# Designing a minibinder for 2-C-methyl-D-erythritol 2,4-cyclodiphosphate synthase

Target sequence: MIRIGHAWDTHKLVEGRKLILGGIEVNYPLGLLGHSDADVVLHAVAESLLGSLALGDLGTFYPDNSDKTLNMDSKIILRECYKRVLDLGYHLNNLDLTIYSQNVRIAPIRESIQESIAKILNVDKNIVSIKATTWEKMGFVGEGLALACECVCLVEQ

Starting binder sequence: GGAPAGVDQSPEMRSLRRQAMRVFMASLYNMYVMSGPNSPPLNRKKRENARAARALGIDPRDFEREYRKVERRAAAELRRQANQ

A model of the two together, with the target as the first chain:
Amino acid sequence: MIRIGHAWDTHKLVEGRKLILGGIEVNYPLGLLGHSDADVVLHAVAESLLGSLALGDLGTFYPDNSDKTLNMDSKIILRECYKRVLDLGYHLNNLDLTIYSQNVRIAPIRESIQESIAKILNVDKNIVSIKATTWEKMGFVGEGLALACECVCLVEQ
Amino acid sequence: GGAPAGVDQSPEMRSLRRQAMRVFMASLYNMYVMSGPNSPPLNRKKRENARAARALGIDPRDFEREYRKVERRAAAELRRQANQ
Repeated sequence: MIRIGHAWDTHKLVEGRKLILGGIEVNYPLGLLGHSDADVVLHAVAESLLGSLALGDLGTFYPDNSDKTLNMDSKIILRECYKRVLDLGYHLNNLDLTIYSQNVRIAPIRESIQESIAKILNVDKNIVSIKATTWEKMGFVGEGLALACECVCLVEQ
Repeated sequence: GGAPAGVDQSPEMRSLRRQAMRVFMASLYNMYVMSGPNSPPLNRKKRENARAARALGIDPRDFEREYRKVERRAAAELRRQANQ
């Protein structure tokens, strides 16, 4: 049995926050706005995993009005979401991610993000595909005001 | 839309096509909202998803019908955002 998960996550770039992408701190003057550490990459992966088995969304499990989730490390969120997949007898077949970024350069950190996600999930890095693209200077991402990540996953039983 | 000749009609493949269609349309919805109508990124994503849908045996008429629904929803969302 194969199930498809999909998610799209977007966060504004703001001053005064660290930029964390795929569990990797990036040297950049802006970071992502959110209640947790706002890692748009790990959030998209986690949301896609929940969606693959109709388990709800991150807001259900990690409400942003709780002190327990304030500045929460998204690696913990991702591990817990994948544990829910494993507990239902499914495992990750592959991930396909696209990071939408105008000004933050992804190419130098692409493999580090790939390895980080693979380590968090305890999977072979060759099932984690990371792509990056711009919005051709269009919209909030193209104006450098936000980053977005889209993730598709396949889980199988 | 009935399935073309030679398309796998198993319950498993029908389920996979439904799941894939949902993903294609969610992706196009978000692309439309983020980049606006007729943008190069949207047009490219639509072409890519239409090609993938055909490869899975999805009727192109069904794909276009679902995209028109996405288009209406996304345009309405952009109007809502412009009014805030």

Every structure and binding outcome here is computed rather than measured.

## The first helix against the target's strands

Trial 1. Binder Q19 packs on target I4 and hydrogen-bonds to its backbone, while binder N30 touches target W8 and binder M31 touches target Y100 and W135. Are Q19R, N30S and M31F together a gain, a loss or neutral?

Prediction: A large loss. No reliable bound arrangement emerges, so contacts cannot show which mutation is responsible.

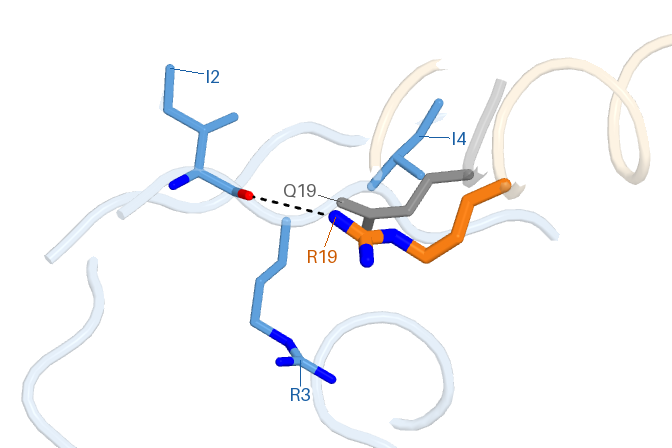
Binder Q19R beside target I2, R3 and I4, with the old side chain gray, the new one orange and target residues blue. Each close-up shows one of several predicted models, with close polar atoms joined by dashes; some don't hold up in repeat predictions, and the text doesn't count them.

Trial 2. How is binding affected by Q19E, N30A and M31Q at those same positions?

Prediction: Negatively. Binder E19 keeps the backbone bond and A30 still meets target W8, but packing on target I4 by position 19, Y100 by position 31 and W135 by P41 disappears. Although binder V23 picks up I4, thinner nonpolar contact may explain the decline.

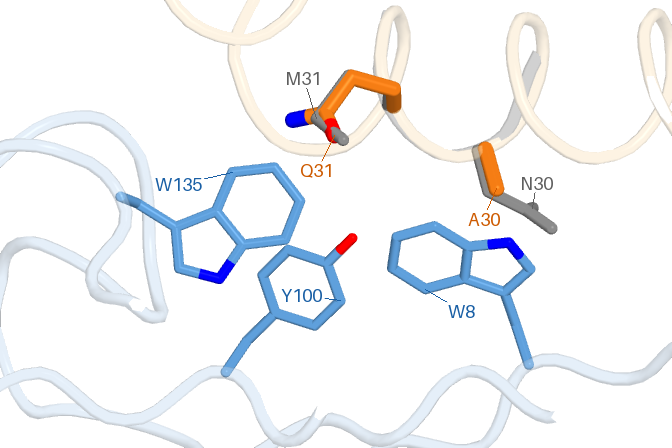
Binder M31Q and N30A near target W8, Y100 and W135.

Trial 3. Binder L16 and Q19 touch target I4, and binder K45 forms a salt bridge with target E150. Do L16F, Q19E and K45L disrupt association?

Prediction: Yes, association weakens. Binder E19 gains a salt bridge with target R3 and F16 stays on I4, but L45 has no lasting contact and P41 leaves target W135. The new charge pair may not repay these losses.

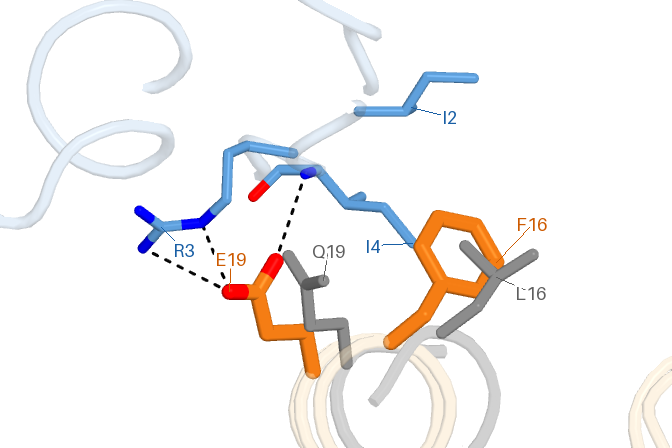
Binder Q19E and L16F near target I2, R3 and I4.

## Around the target's W135 loop

Trial 4. Binder M34 lies against target W8 and W135. What's the verdict on M34S?

Prediction: Neutral, with binding about unchanged. Serine keeps only the W135 contact, suggesting that methionine's reach to W8 is dispensable.

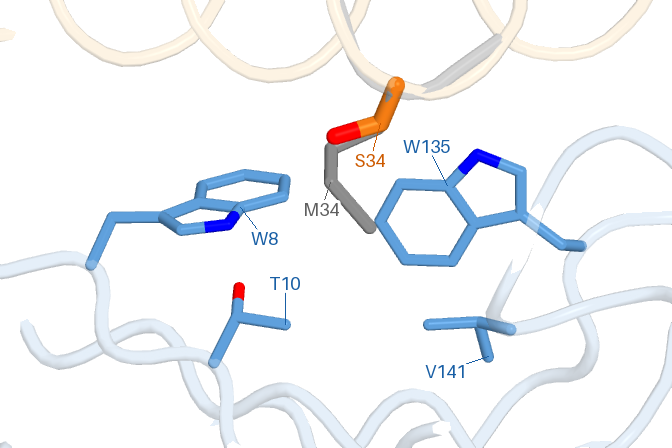
Binder M34S near target W8, T10, W135 and V141.

Trial 5. On the binder's second helix, P41 touches target W135, while R44 and K45 form salt bridges with target E136 and E150. Are P41L, R44K and K45F a gain, a loss or neutral?

Prediction: A loss. Binder L41 touches both W135 and E136, but K44 makes no stable contact and F45 only grazes target Y100 and E150. Losing both salt bridges is a likely cause.

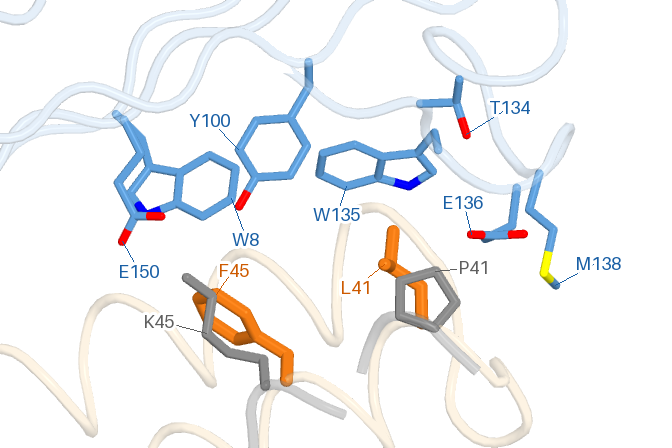
Binder P41L and K45F near target Y100, W135, E136 and E150.

## Near target I4

Trial 6. Binder L16 rests on target I4. How is binding affected by L16E?

Prediction: Very negatively, with no dependable bound structure. A charged carboxylate is probably costly to bury against this nonpolar patch.

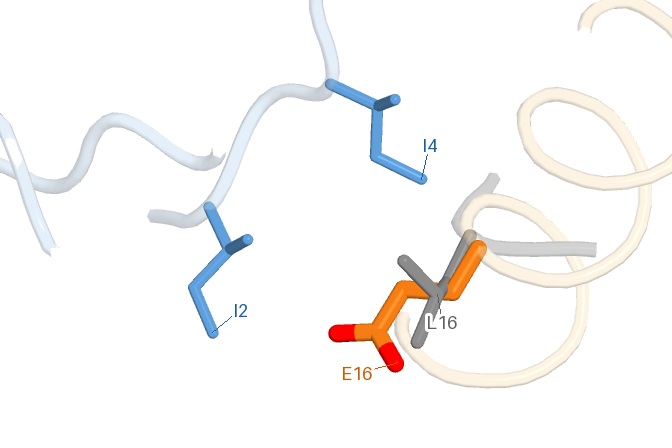
Binder L16E beside target I2 and I4.

Trial 7. Does L16F alone, replacing that same leucine, disrupt association?

Prediction: No, association is essentially unaffected. The ring spans target I2, I4 and L154. It appears to suit the hydrophobic surface, though the broader contact brings no clear benefit.

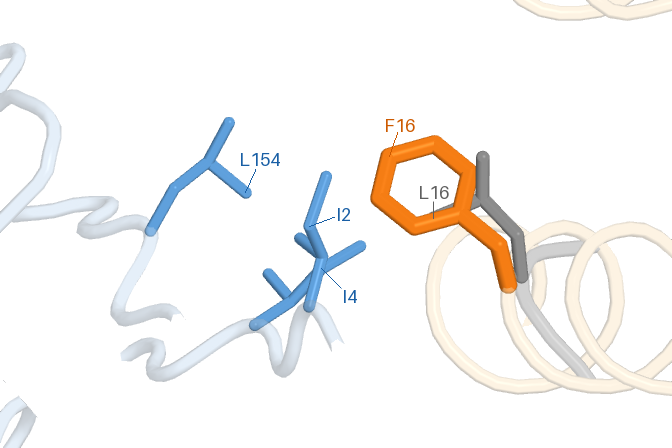
Binder L16F with target I2, I4 and L154.

Trial 8. Binder R22, on the first helix, has no persistent target contact. What's the verdict on R22L?

Prediction: Unfavourable, with weaker binding. Leucine makes no lasting contact either, so the interface contacts leave this unexplained.

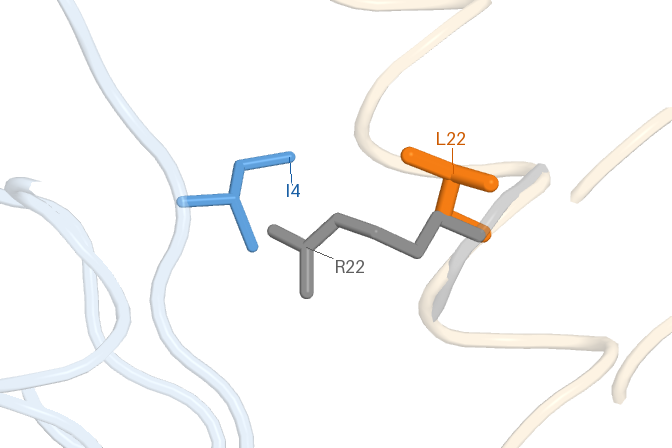
Binder R22L near target I4.

## The aromatic patch and its neighbours

Trial 9. Binder M31 touches target Y100 and W135, while P4, in a loop, and N43, on the second helix, lack steady contacts. Are P4A, M31L and N43A a gain, a loss or neutral?

Prediction: Neutral. Binder L31 keeps both partners and adds target W8, P40 meets target E136, and neither alanine engages. Leucine seems an adequate nonpolar substitute.

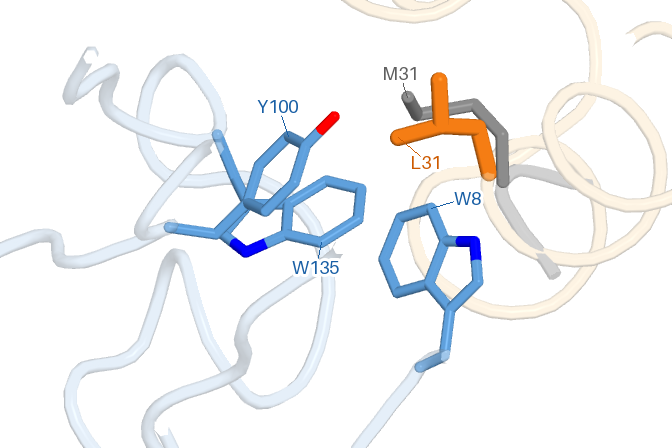
Binder M31L among target W8, Y100 and W135.

Trial 10. Binder R22 has no steady partner, A26 brushes target H6, and S27 hydrogen-bonds to target E150. How is binding affected by R22M, A26N and S27A?

Prediction: Negatively. Binder N26 packs on and hydrogen-bonds to H6, and M31 reaches target W8, but A27 cannot bond to E150 and M22 stays unengaged. The missing hydroxyl may matter, as may removing R22, which also hurts in trial 8.

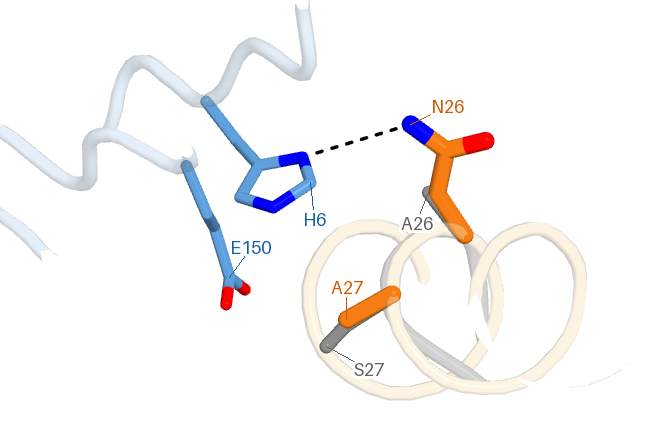
Binder S27A and A26N near target H6 and E150.

Trial 11. Binder S35, on the first helix, sits against target W135. Does S35T disrupt association?

Prediction: No, association is promoted. Threonine touches target M138 as well as W135, its extra methyl group plausibly improving the fit against this loop. This design replaces the starting binder as the current lead.

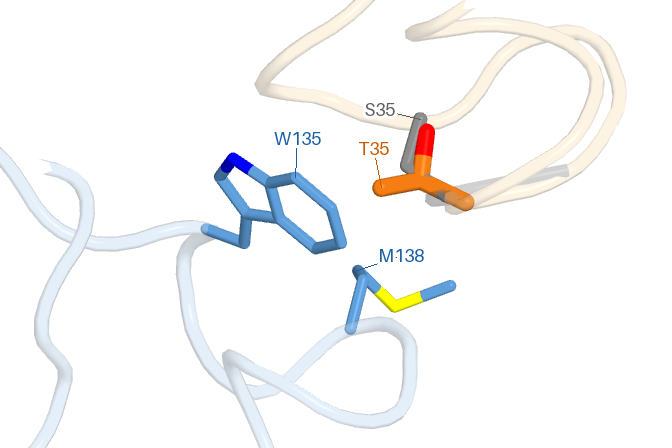
Binder S35T beside target W135 and M138.

## Along the first helix

Trial 12. In the current lead, binder V23 packs on target H6. What's the verdict on V23L?

Prediction: Unfavourable, as binding weakens. Leucine keeps H6 and adds target V152, but binder P41 loses a contact with target M138. The longer side chain may shift how the binder sits.

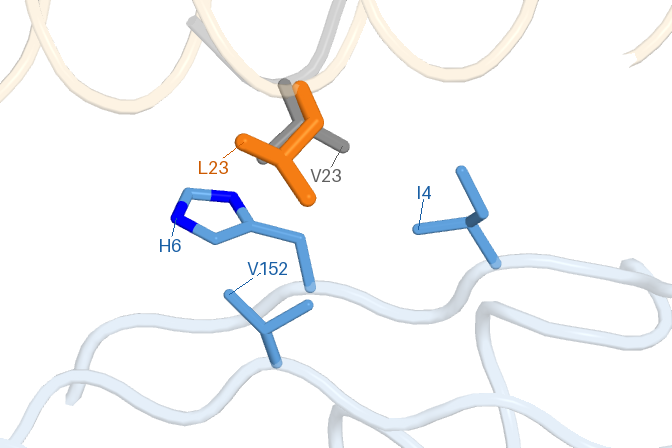
Binder V23L near target I4, H6 and V152.

Trial 13. Binder V23 touches target H6, A26 skims it, and M34 now contacts target W8, W135 and F140. Are V23I, A26S and M34R a gain, a loss or neutral?

Prediction: A large loss. Binder I23 adds target I4 while Q19 stops packing there, S26 still only skims H6, and R34 loses F140. Crowding at position 23 or a bulky charge among the aromatic rings could be responsible.

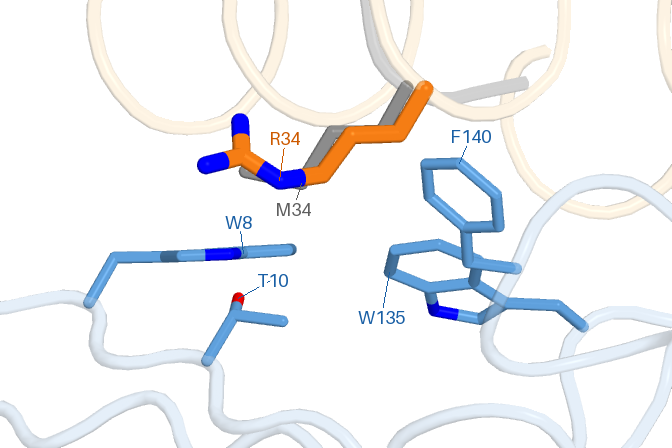
Binder M34R near target W8, T10, W135 and F140.

Trial 14. Binder P4 has no steady partner, L16 touches target I4, and M34 touches target W8, W135 and F140. How is binding affected by P4I, L16F and M34S?

Prediction: Positively. Binder F16 covers target I2, I4 and L154, S34 keeps only W135, and I4 of the binder makes no stable contact. L16F and M34S are each neutral in the starting binder and P4I is never tried alone, so none can take the credit. All three join S35T in the current lead.

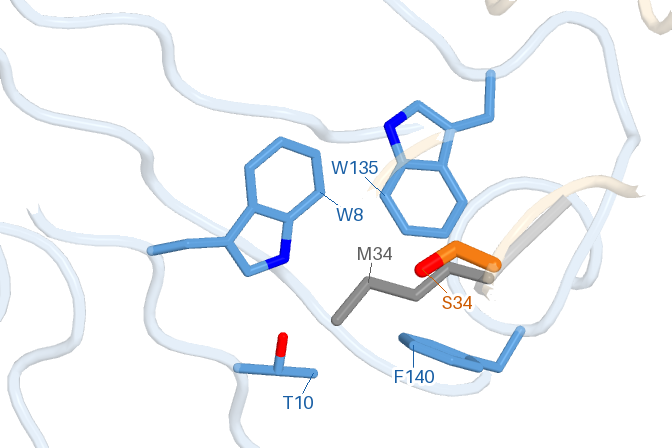
Binder M34S near target W8, T10, W135 and F140.

Trial 15. Binder T35 packs on target W135 and M138. Does T35A disrupt association?

Prediction: Yes, severely. Alanine only grazes target W135, M138 and G139, and is probably too small to hold against the loop.

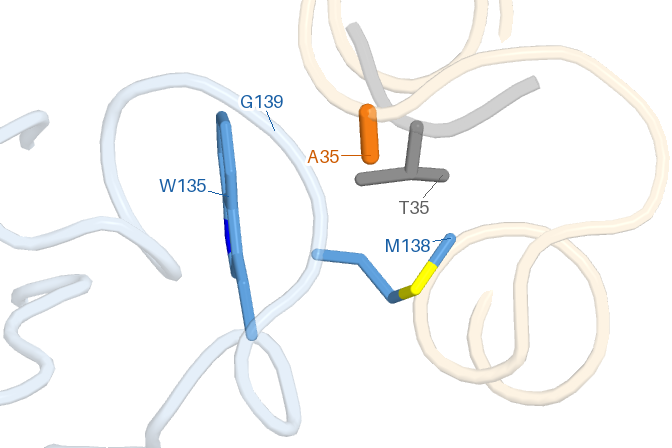
Binder T35A near target W135, M138 and G139.

## What this target wants from a binder

The best design comes from trial 14 and carries P4I, L16F, M34S and S35T. It is predicted to bind far better than the starting binder, with a confidently modelled interface.

Final binder sequence: GGAIAGVDQSPEMRSFRRQAMRVFMASLYNMYVSTGPNSPPLNRKKRENARAARALGIDPRDFEREYRKVERRAAAELRRQANQ

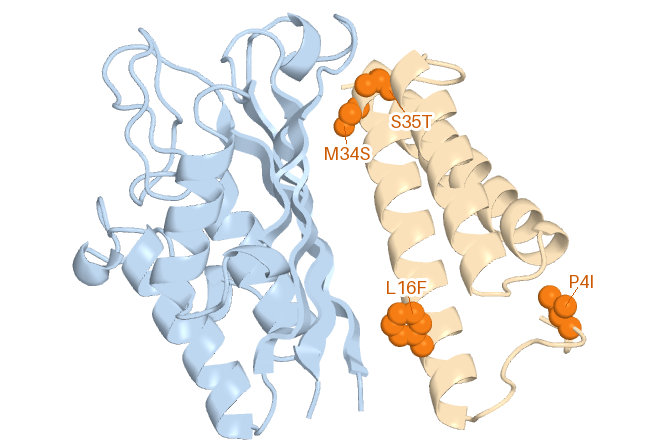
The final complex, with the target pale blue, the binder pale orange and side chains that differ from the start as orange spheres.

The predictions favour a first helix that lays nonpolar side chains along the target's strands: leucine or phenylalanine at binder position 16 against target I4, valine at 23 against H6, and methionine or leucine at 31 among W8, Y100 and W135. Threonine is preferred at binder position 35, against target W135 and M138, while serine suffices at 34. Binder N30 on target W8 and P41 on W135 and E136 complete the packing.

They also favour keeping the polar links: binder Q19 to the target I4 backbone, S27 to E150, R44 to E136, and K45 to E150 and Y100. Evidence for these is less direct, since each is changed only alongside other mutations.

The predictions argue against glutamate at binder position 16, leucine at 22 or 23, and alanine at 35. Extra contacts alone do not ensure better modelled binding, especially when existing ones are lost.